Q: The target is Transcription regulator TrmB N-terminal domain-containing protein, from Archaeoglobaceae.

Target sequence: MNCETILECFYGINDSDAQIYRLLIKRNLKIEEISQILGRGENSVYKSLQKLLIAGLVVREKKVLPGGGYYYTYRSVSPGKLAEEMRRIMKEWCEKVAFTINEFEEKFGGD

Starting minibinder: MSSLSSSERARILRRFFRRFARLARKLERRIRAAGSAAEARRALEEFEREGEEALDEFIREYL

Modelled complex:
């Protein structure tokens, strides 16, 4: 997860992005396949995948072509692992906020 | 094996993300309005509890 706050992790994930996440549960697909299945343009799919990658909801794997070159396939983090990751991020963020509150309390207490 | 429709699963995910965003905004408002560290700490504890409830519900609905 590359998000610095809980709001950043979930901000901007919309219905179309969630649709791609759902599609990639237990499937490894390349952009062209996702585009064809969902009837969405490849640029739109790419933008959704970038959001999902940054949020840690999707991972990618590089596939090397026989004549050189490569492409990526994408797969969703399982819902169970997603929930574990989100719980960990929430706890870490709450710890940072709690530290800030404690620093504030020390200031008010005339430290 | 037939699973929930794509539309139903998308709705579950959407509801989860929206709930968490609402909880985070509520926490932000309460901390901003807090007149003491104790008030801010209570707001944080509530957010953590509500966030855990949201995650538990998501797990039950999706898995």
């Amino acid at each position: 997860m590359n998000c610095e706050t809980i709001l950043e992790c979930f901000y901007g994930i919309n219905d179309s992005d969630a649709q791609i996440y759902r599609l990639l549960i237990k499937r490894n697909l390349k952009i062209e396949e996702i585009s064809q299945i969902l009837g969405r343009g490849e640029n739109s799919v790419y933008k959704s995948l970038q959001k999902l990658l940054i949020a840690g909801l999707v991972v990618r794997e590089k596939k090397v072509l026989p004549g050189g070159g490569y492409y990526y396939t994408y797969r969703s983090v399982s819902p169970g692992k997603l929930a574990e990751e989100m719980r960990r991020i929430m706890k870490e963020w709450c710890e940072k906020v709690a530290f800030t509150i404690n620093e504030f309390e020390e200031k008010f207490g005339g430290d | 094996m037939s699973s929930l429709s794509s539309s139903e699963r998308a709705r579950i995910l959407r509801r989860f993300f929206r709930r968490f965003a609402r909880l985070a905004r509520k926490l932000e408002r309460r901390i901003r309005a807090a007149g003491s560290a104790a008030e801010a700490r209570r707001a944080l504890e509530e957010f953590e509890r509500e966030g855990e409830e949201a995650l538990d519900e998501f797990i039950r609905e999706y898995l």

A: All structures and binding effects described here are computed, and none is measured.

Q: The first design makes I31H in the binder's first helix, where isoleucine only grazes target V97. What happens?

A: The mutation is expected to reduce affinity, so the starting design remains the running best. The variant has no reliable predicted placement on the target. Polar histidine may fit poorly where isoleucine sat, though such a faint contact explains little.

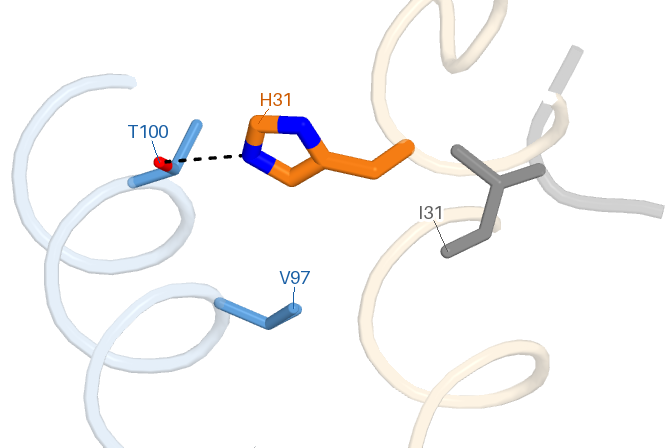
I31H is shown with target V97 and T100, with the old side chain in gray, the new one in orange and target residues in blue. Only one of the repeated predictions is pictured each time, with dashes for its possible hydrogen bonds; only those that persist from model to model count as bonds in the text.

Q: Binder F17 rests against target F10, I13 and L57. What does F17K do?

A: It is expected to reduce affinity and is dropped. No dependable bound arrangement emerges. Lysine probably suits this hydrophobic patch badly, since it replaces a broad ring with a charge that is costly to bury.

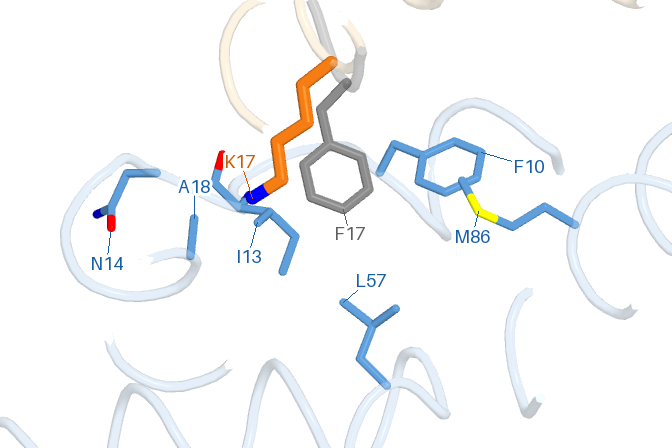
F17K, laid onto the earlier design's pose, is shown with target F10, I13, N14, A18, L57 and M86.

Q: In the second helix, binder L55 lies against target M86 and R87. How does L55N fare?

A: Reduced affinity is expected, and leucine stays. The model cannot place this variant with confidence. Leucine likely covers methionine and the carbon stem of arginine better than a polar amide can.

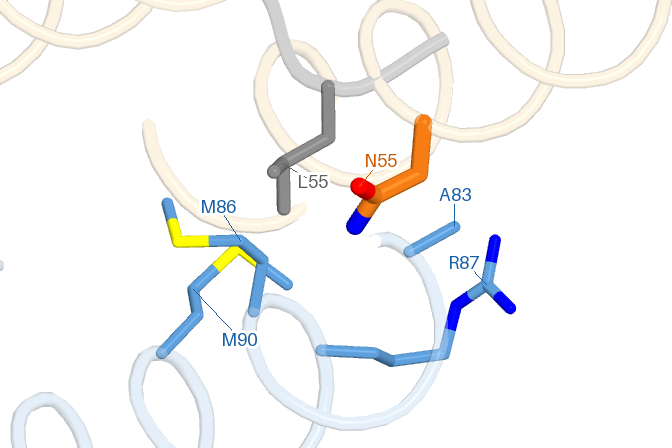
L55N is shown with target A83, M86, R87 and M90.

Q: Binder L13 touches target A18 and Y21, while binder R41 has a hydrogen bond to target N102 and a salt bridge to E105. What about L13I with R41H?

A: The pair is expected to leave affinity about the same and is not kept. I13 meets target Y21 and R22. H41 loses the salt bridge but keeps the N102 hydrogen bond and touches target I101, while binder F20 gains target M86. Both may be tolerable replacements, or their effects may cancel.

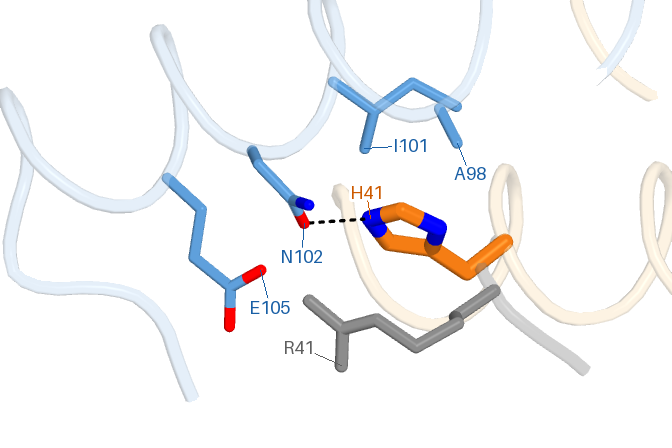
R41H is shown with target A98, I101, N102 and E105.

Q: And L13A, at the same leucine beside target A18 and Y21?

A: This design is expected to reduce affinity and is set aside. Its position on the target is uncertain. Since isoleucine was tolerated in the paired design, the site seems to need more hydrophobic bulk than alanine offers.

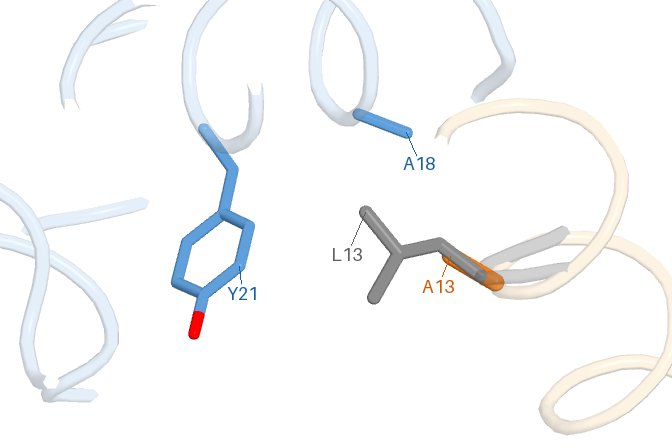
L13A, laid onto the earlier design's pose, is shown with target A18 and Y21.

Q: Binder S6 lightly brushes target R22, and binder A10 does the same to target A18. What comes of S6E with A10D?

A: Together they are expected to enhance affinity, making this the running best. D10 forms a salt bridge with target R22, while E6 has no consistent partner. Binder R18 gains a salt bridge to target D15, binder F17 reaches target A18, and binder F20 trades target I6 for M86. The new charge pairs plausibly help, but neither mutation can be credited alone.

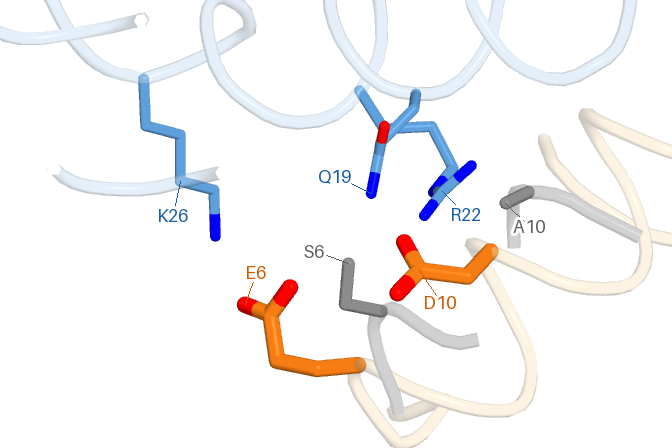
A10D and S6E are shown with target Q19, R22 and K26.

Q: Binder D10 now pairs with target R22. What is the effect of D10F?

A: It is expected to reduce affinity sharply, so aspartate stays. No trustworthy complex is predicted. Phenylalanine cannot form the salt bridge, and its large ring may also crowd the site.

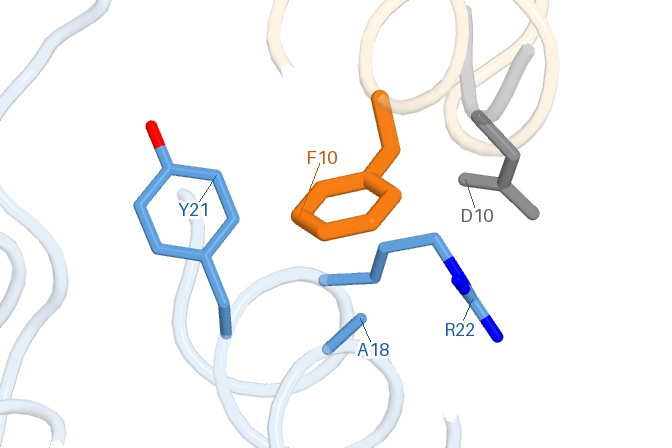
D10F is shown with target A18, Y21 and R22.

Q: In the running best, binder A24 sits against target Y11. What does A24S bring?

A: This mutation is expected to enhance affinity greatly, and the design becomes the running best. S24 makes only light contact with target F10 and W93. Binder R14, F16 and E28 pick up target R22, L82 and L7, respectively, while binder F17 loses target F10 and binder L55 loses target M86. The helix may settle differently, but these contacts do not explain so large a gain.

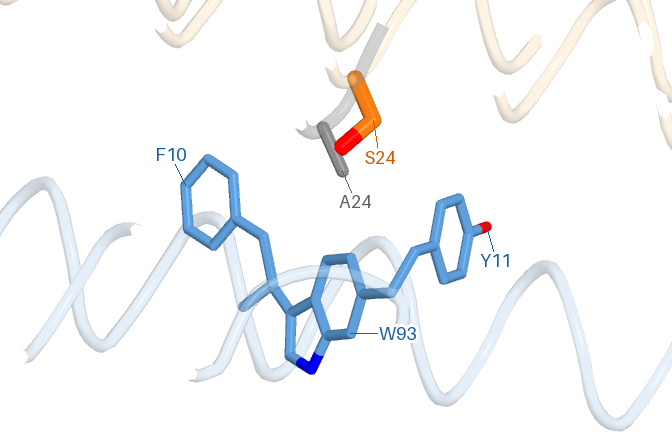
A24S is shown with target F10, Y11 and W93.

Q: Binder R9 has no lasting contact with the target. Does R9K matter?

A: Affinity is expected to stay about the same, and the running best stands. Lysine finds no regular partner either, as is unsurprising for a swap that preserves charge away from the interface.

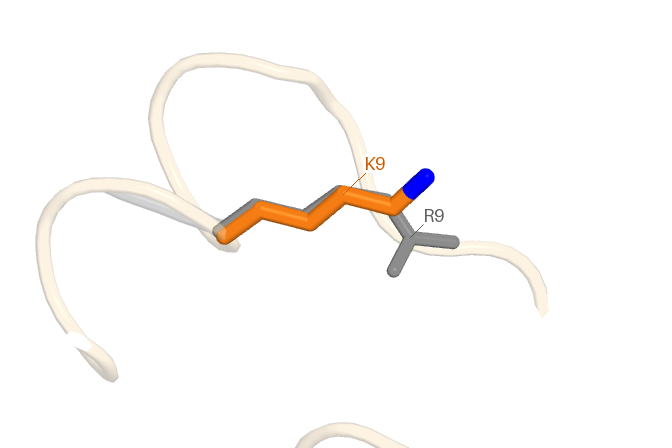
R9K is shown with no target residue close enough to be drawn.

Q: Binder R32 just skims target E4 and L7. What about R32K?

A: No real change in affinity is expected, so it is not adopted. K32 lies against target C3 instead. This peripheral position seems to accept either positive side chain.

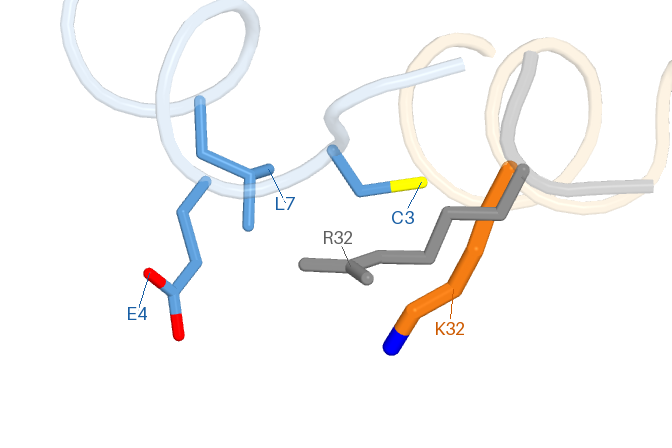
R32K is shown with target C3, E4 and L7.

Q: Binder D10 has its salt bridge to target R22, and binder R41 contacts target I101, N102 and E105. How does D10N with R41L turn out?

A: The combination is expected to reduce affinity substantially and is discarded. N10 still touches target R22 and L41 meets target A98 and I101, but both salt bridges and the N102 hydrogen bond vanish. Among other shifts, binder F16 and F58 lose target L82. Losing the polar pairings is a likely cause, though the blame cannot be divided between the mutations.

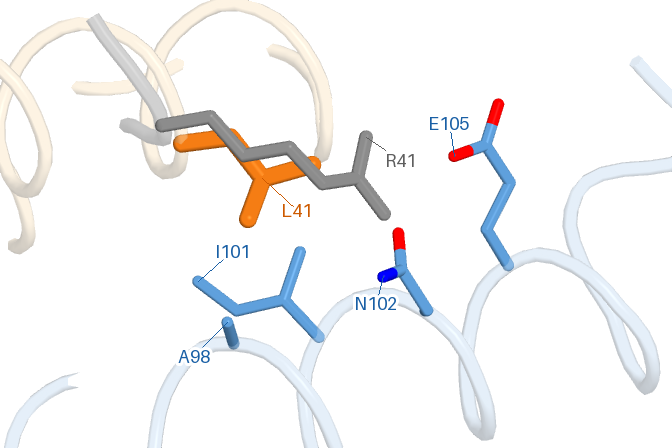
R41L is shown with target A98, I101, N102 and E105.

Q: Binder L27 makes no persistent target contact in the running best. What does L27W do?

A: Tryptophan is expected to reduce affinity and is not carried forward. It finds no stable contact of its own. Binder F17 and L55 regain target F10 and M86, but binder F16 and F58 lose target L82, and binder F20 loses target M90. The extra bulk may disturb how the helices sit.

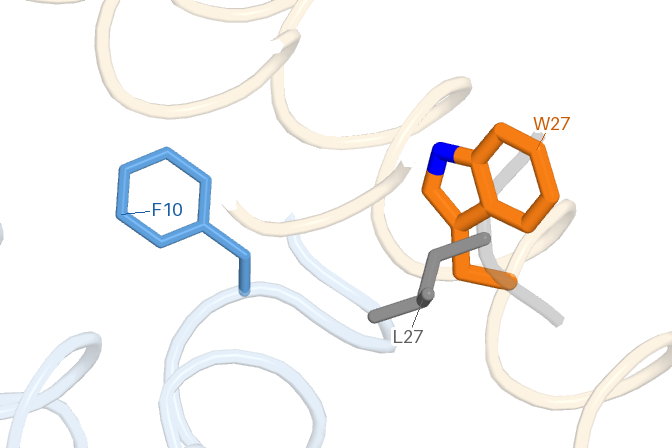
L27W is shown with target F10.

Q: What about R41H alone, replacing the arginine that contacts target I101, N102 and E105?

A: It is expected to leave affinity essentially unchanged, and arginine stays. H41 touches target A98 and I101 and keeps the hydrogen bond to N102. The E105 salt bridge therefore appears dispensable, at least when these other contacts are present.

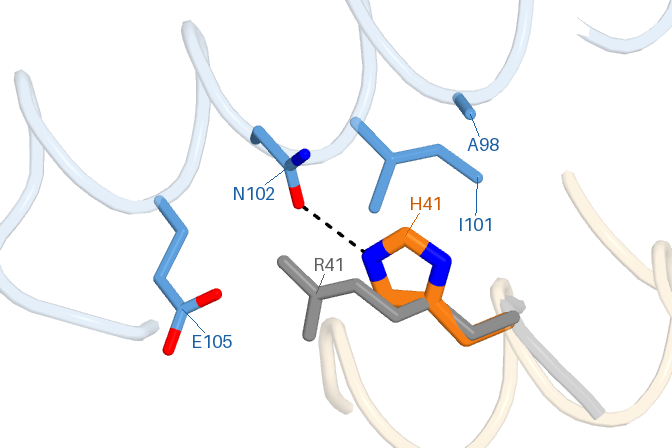
R41H is shown with target A98, I101, N102 and E105.

Q: Binder R18 forms a salt bridge with target D15. What follows from R18F?

A: The swap is expected to reduce affinity markedly and is dropped. F18 has no regular target contact, and the binder shifts. It gains contacts with target I6 and M86, but binder F16 and F58 lose target L82 and binder E28 loses target L7. The charge pair probably helps hold the first helix in register.

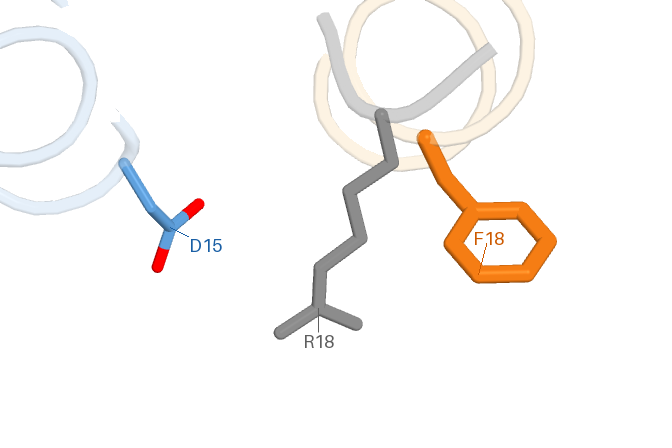
R18F is shown with target D15.

Q: Binder L27 still lacks a consistent target partner. How does L27A fare?

A: Alanine is expected to enhance affinity, and this design becomes the running best. A27 lightly touches target W93, and binder L44 now reaches W93 too. Given the loss with tryptophan, a smaller side chain here may let the binder nestle closer.

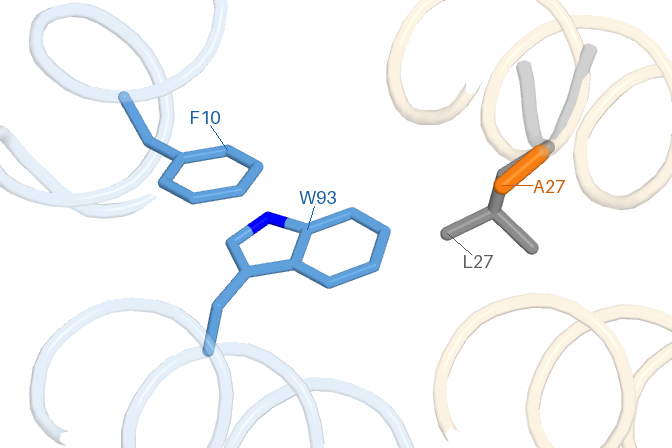
L27A is shown with target F10 and W93.

Q: Binder S3, in the N-terminal loop, has no sustained target contact. What does S3N do?

A: Affinity is expected to hold roughly level, and serine stays. Asparagine also remains unpartnered, so this exchange of small polar residues probably goes unnoticed by the target.

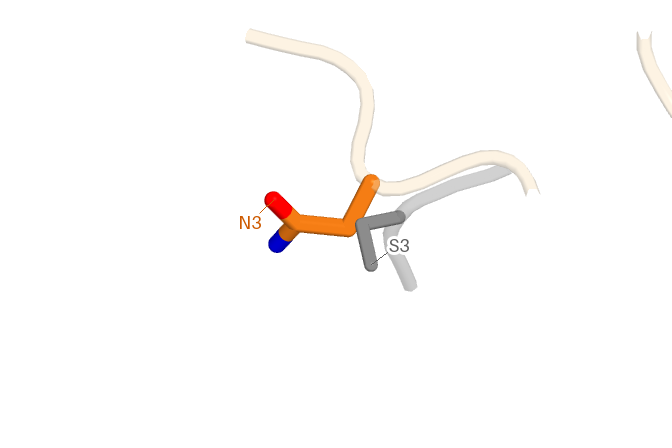
S3N is shown with no target residue close enough to be drawn.

Q: Which design is best overall?

A: The one carrying S6E, A10D, A24S and L27A. It is expected to enhance affinity greatly over the start, and its interface is predicted with confidence. In this model, binder E6 forms a salt bridge with target K26, and binder S24 rests against target F10 and Y11.

Final sequence: MSSLSESERDRILRRFFRRFARLSRKAERRIRAAGSAAEARRALEEFEREGEEALDEFIREYL

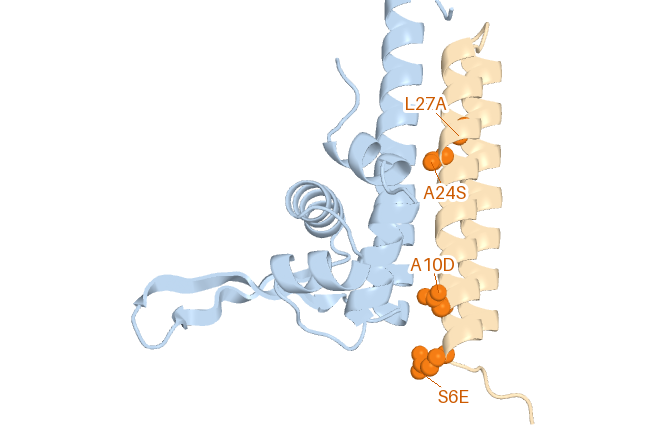
The whole final complex is shown with the target in pale blue, the binder in pale orange and the side chains that differ from the start as orange spheres.

Q: What does this target want from a binder?

A: The predictions favor a hydrophobic center bordered by complementary charges. In the center, they prefer sizeable nonpolar side chains at binder L13 by target Y21, binder F17 by target I13 and L57, and binder L55 by target A83 and R87. Binder F16, F20, L44, F47 and F58 extend this surface over target L82, M86, M90 and W93, although they were never mutated.

At the border, they favor an acid at binder position 10 facing target R22, and arginine at binder position 18 facing target D15. Binder position 41 accepts arginine or histidine, both of which hydrogen-bond to target N102. Binder E48, E52 and D56 pair with target K91 or R87, but are likewise untested. Near target F10 and W93, the binder does best with small residues: serine at 24 and alanine at 27.

The predictions argue against putting charged or polar groups in place of binder F17, L55 or I31, shrinking binder L13 to alanine, replacing binder D10 or R18 with an aromatic ring, and adding bulk at binder position 27.